# A helical minibinder against a putative HTH-type transcriptional regulator

A tyrosine, with a flat ring for packing and a hydroxyl for hydrogen bonding, projects from a helix of the target, a putative HTH-type transcriptional regulator. Facing it is a 65-residue minibinder. All structures and outcomes here are computed predictions, untested by experiment.

Target sequence: MVEKRTSGRPPDVAAGQAVKAAALQLIREKGYAKMSIAAIATKAGVARQTLYNKWTSKAELVLDAVFEETGRYASEPSAEAGEHCAEQLEAFLVDVFSHLTLDGDPLRALIAAAQEDEGFRTVFRERFVLPREKIVTALLQRAQQRGELGAERDAEMLSAFIHGAFWYRLLNGQPVTPALAKSITEEVFAR

Starting binder: SKEELEAELAALKALQAFLVKLIEAVDKDMKENGPTKESKETMDMLDELMDKAMEEKDKVKIRLQ

The tyrosine is Y52, and R48 and Q49 lie beside it on the target. From the binder's first helix, I23 touches all three. From its second, D47 pairs with target R48, while M50 and M54 rest against the tyrosine. Each mutant is made from the template, the best design so far.

## 1. M50R

According to the prediction, M50R binds far worse than the template. Binder M50 lies against target Y52, whereas the mutant has no reliable placement. Arginine probably brings charge where the ring suits a nonpolar neighbour.

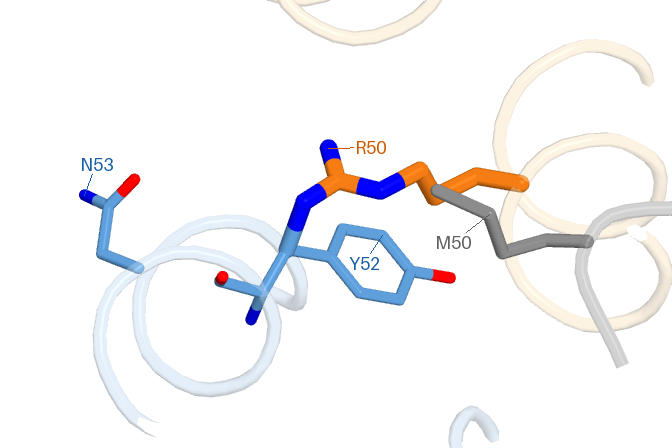
M50R near target Y52 and N53, with the old side chain gray, the new one orange and target residues blue. Dashes in these pictures mark polar contacts in a single prediction; the text goes by what most predictions agree on, which may be fewer bonds.

## 2. I23H

I23H is flagged for a large predicted loss of affinity. The isoleucine fits against target R48, Q49 and Y52, and with histidine the binding mode becomes uncertain. A rigid, polar ring may be a poor substitute for branched hydrocarbon.

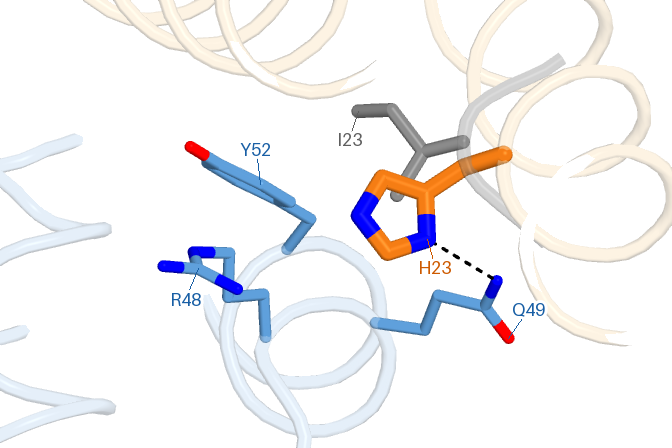
I23H with target R48, Q49 and Y52.

## 3. D47E

For D47E, the computed verdict is a severely impaired binder. The aspartate touches target A38, forms a salt bridge with R48 and hydrogen-bonds to Y52. Glutamate keeps the charge but yields no dependable complex, suggesting that one extra methylene misplaces the carboxylate.

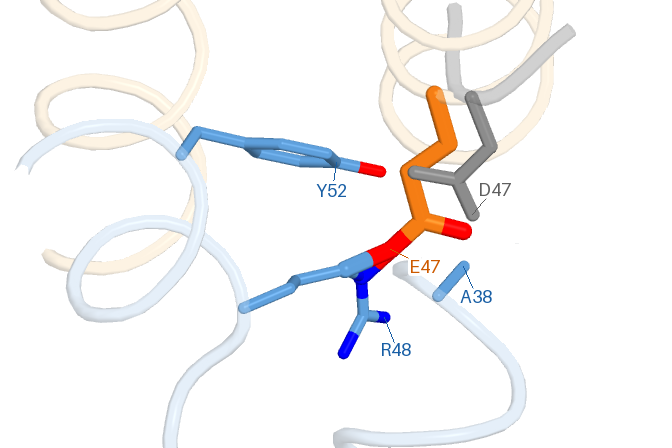
D47E with target A38, R48 and Y52.

## 4. E24K+M54W

Under E24K+M54W, the interface is expected to weaken. Binder E24 meets target Q49, and binder M54 spans target I37, Y52, T56 and S57. The mutant's contacts are unresolved, so the charge reversal, the bulky indole or both could be responsible.

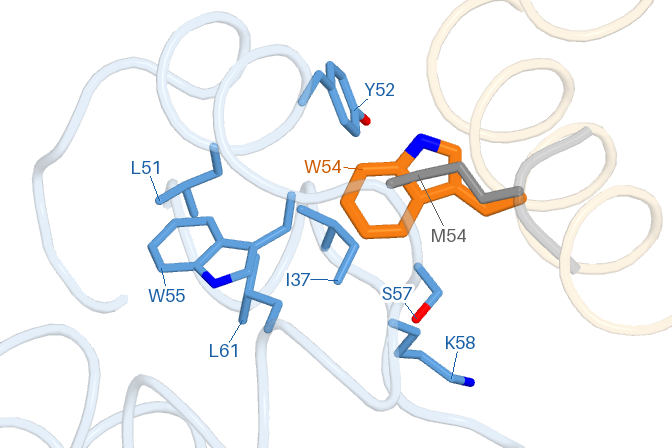
M54W amid target I37, Y52, W55 and S57.

## 5. M50E

M50E is predicted to bind far worse than the template. No convincing arrangement replaces the methionine's contact with target Y52. Since both charges fare badly here, the likely common cause is the loss of nonpolar packing.

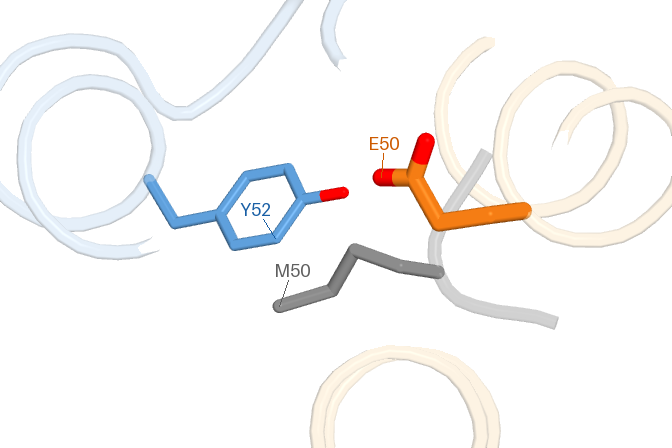
M50E beside target Y52.

## 6. D47V

The prediction flags D47V for lower affinity. Valine can supply neither the salt bridge to target R48 nor the hydrogen bond to Y52, and the mutant's placement is doubtful. The contacts do not explain why it costs less than glutamate.

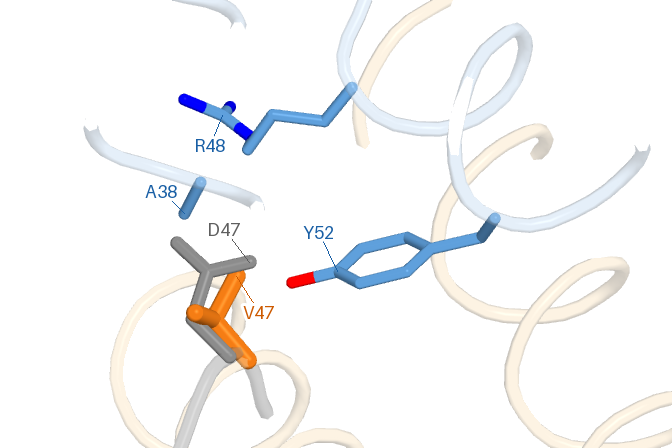
D47V with target A38, R48 and Y52.

## 7. I23Y

The modelled verdict on I23Y is greatly impaired binding. The isoleucine's fit against target R48, Q49 and Y52 gives way to an ill-defined complex. Like histidine, tyrosine may be too large or too polar for this spot.

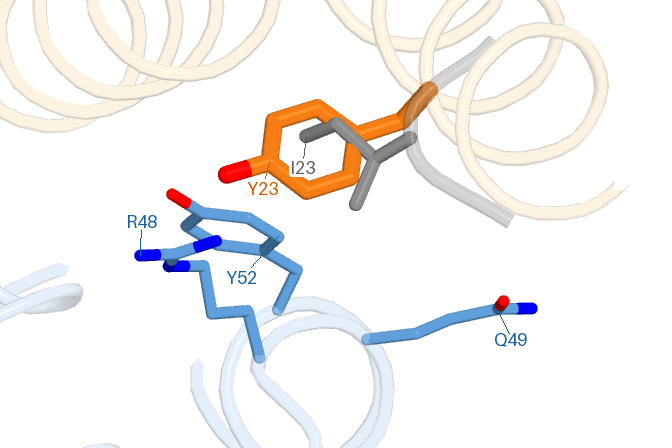
I23Y with target R48, Q49 and Y52.

## 8. A17H+I23V

With A17H+I23V, the predicted interface grows stronger, and this mutant becomes the template. Binder position 17 has no stable target contact before or after, while V23 still touches target R48, Q49 and Y52.

Elsewhere, binder E24 gains a hydrogen bond to target N53, binder D27 meets target Q49, and binder K57 hydrogen-bonds to the backbone of target T56. The smaller valine may let the helices settle closer, but neither mutation is tested alone.

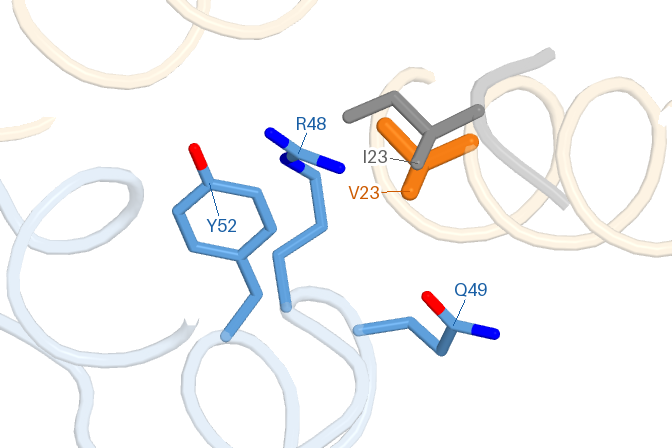
I23V with target R48, Q49 and Y52.

## 9. M54F

According to the prediction, M54F binds worse than the new template. The methionine nestles against target I37, Y52 and S57, while the mutant cannot be placed with confidence. A flexible chain plausibly follows this surface better than a rigid ring.

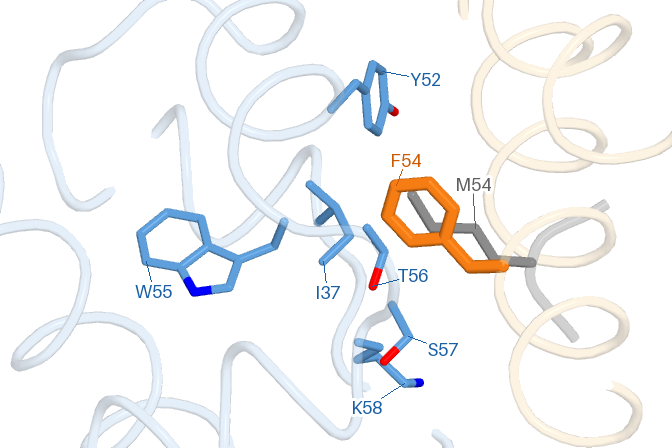
M54F amid target I37, Y52, T56 and S57.

## 10. V20E+I62V

V20E+I62V draws a flag for a steep fall in predicted affinity. In the template, V20 touches target Y52 and I62 touches target E118; the mutant's geometry is uncertain. A carboxylate beside the tyrosine ring could be costly, though its effect cannot be separated from shortening the isoleucine.

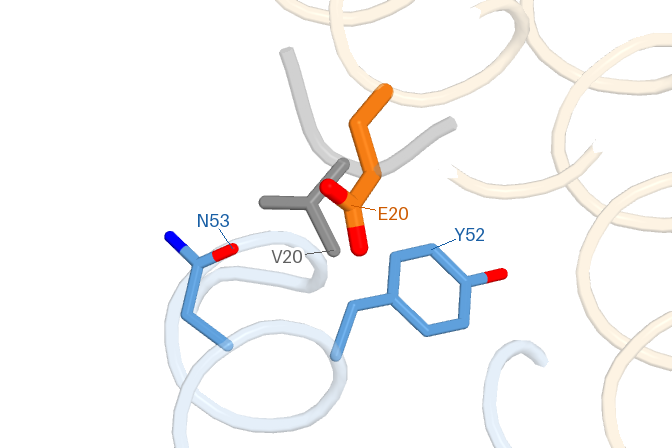
V20E near target Y52 and N53.

## 11. Q16R

For Q16R, the computed verdict is an equivalent binder, and the template stands. The glutamine, on the first helix, only grazes target Y52, W55 and T56. Arginine hydrogen-bonds to the Y52 backbone and leans on T56, gains perhaps offset by the cost of immobilizing a long side chain.

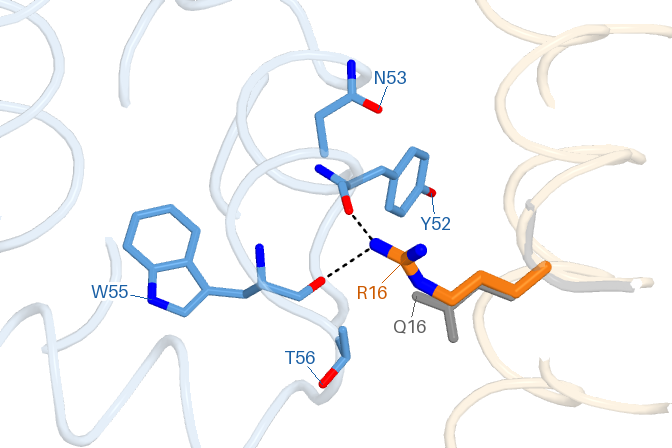
Q16R with target Y52, N53, W55 and T56.

## 12. K57G

Under K57G, the interface is expected to strengthen, and the mutation is carried forward. The lysine, on the second helix, hydrogen-bonds to the backbone of target T56, whereas glycine makes no lasting contact. These contacts do not explain the gain.

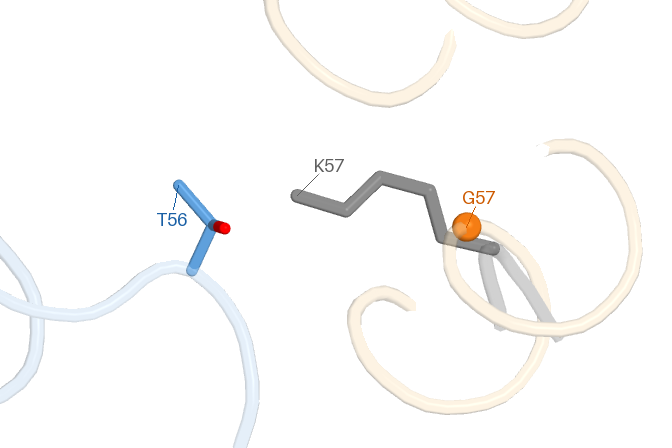
K57G beside target T56.

## 13. D27Y

D27Y is predicted to bind much worse than the template. The aspartate, on the first helix, lies against target Q49 and hydrogen-bonds to it; tyrosine merely brushes that residue. A short carboxylate seems better placed to meet the glutamine's amide.

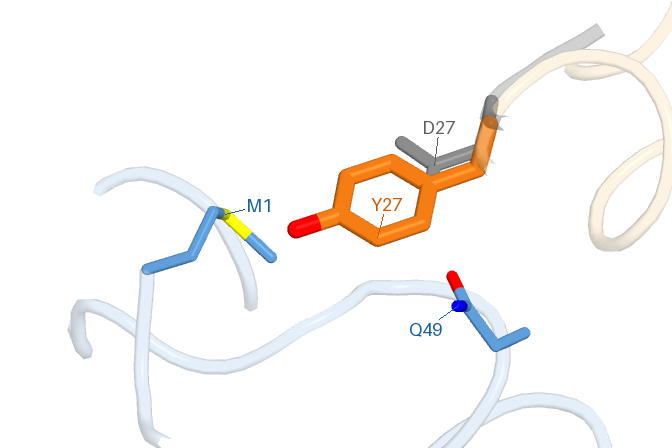
D27Y with target M1 and Q49.

## 14. M54A+D58H

M54A+D58H is flagged for a large loss of computed affinity. Binder M54 covers target I37, Y52 and T56, while binder D58 scarcely reaches target S57. The mutant has no trustworthy binding mode. Alanine would remove much of the packing, but histidine may share the blame.

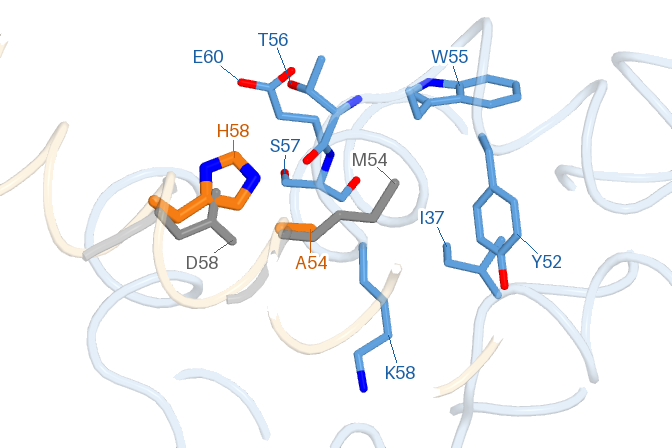
M54A+D58H laid onto the template's pose, near target I37, Y52, T56 and S57.

## 15. E24M+D51Y

The predicted verdict on E24M+D51Y is a badly impaired binder. Binder E24 rests on target Q49, and binder D51 skims target S36, I37 and Y52. Where the replacements sit is unclear. Crowding by tyrosine and the loss of two negative charges are both possible causes.

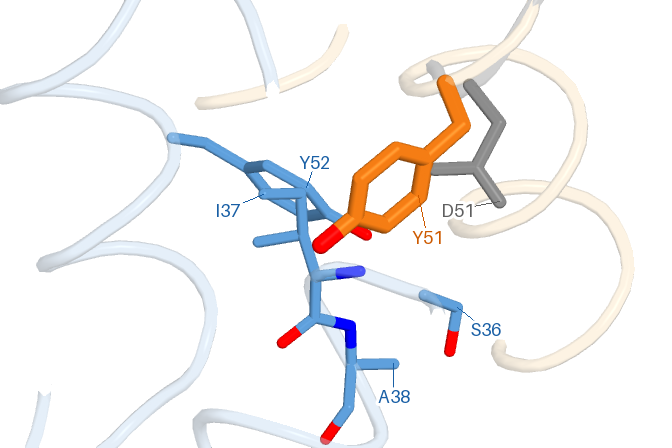
D51Y laid onto the template's pose, near target S36, I37, A38 and Y52.

## 16. D47Y+D58A

With D47Y+D58A, the modelled interface becomes far weaker. The mutant lacks both the carboxylate that links target R48 and Y52 and the one that grazes target S57, and no reliable complex emerges. The result fits the earlier losses at binder position 47, although D58A may contribute.

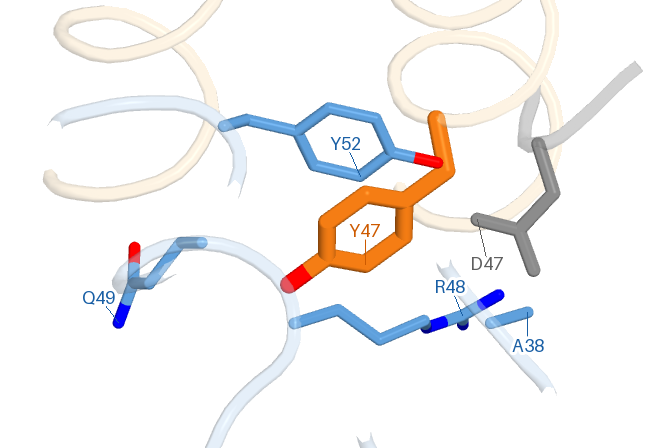
D47Y with target A38, R48, Q49 and Y52.

## 17. D58L

According to the prediction, D58L binds better than the template, and it is kept. Where aspartate hardly meets target S57, leucine packs against S57, G119 and V123. The added nonpolar contact apparently outweighs the loss of packing between binder V20 and target Y52.

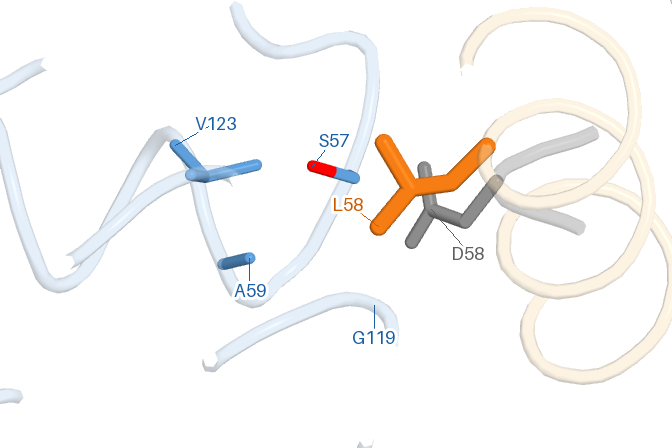
D58L with target S57, A59, G119 and V123.

## The final design

The best design carries A17H+I23V+K57G+D58L. Its interface is modelled with confidence, and it is predicted to bind far better than the starting binder.

Final binder: SKEELEAELAALKALQHFLVKLVEAVDKDMKENGPTKESKETMDMLDELMDKAMEEGLKVKIRLQ

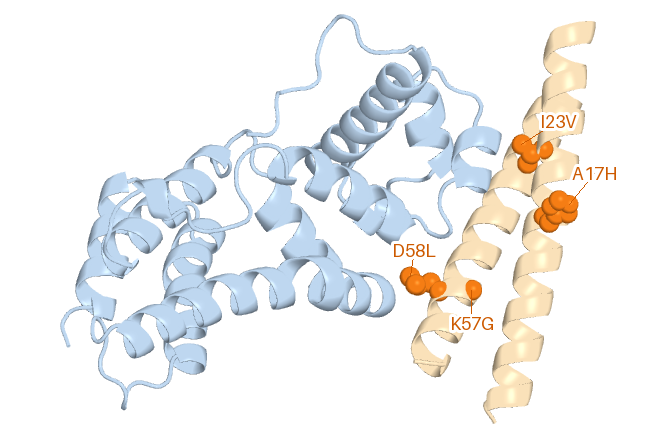
The final complex, with the target pale blue, the binder pale orange and side chains that differ from the start as orange spheres.

## What the target wants from a binder

The predictions favor an aspartate at binder position 47 to bridge target R48 and Y52; even glutamate is a poor substitute. Around it they favor nonpolar side chains without rings: methionines at 50 and 54 against the tyrosine, and a compact branched residue at 23, valine in the best design. Binder M43 also lies against target R48 but is never varied.

Toward the edges, the predictions favor aspartate at binder position 27 to hydrogen-bond with target Q49, and leucine at 58 to reach target G119 and V123. Glycine is preferred to lysine at binder position 57, for no evident reason.

The binder changes to avoid, by these predictions, are charge at 50, rings at 23, 27 or 54, and replacement of D47. An added hydrogen bond, as with Q16R, need not improve predicted binding.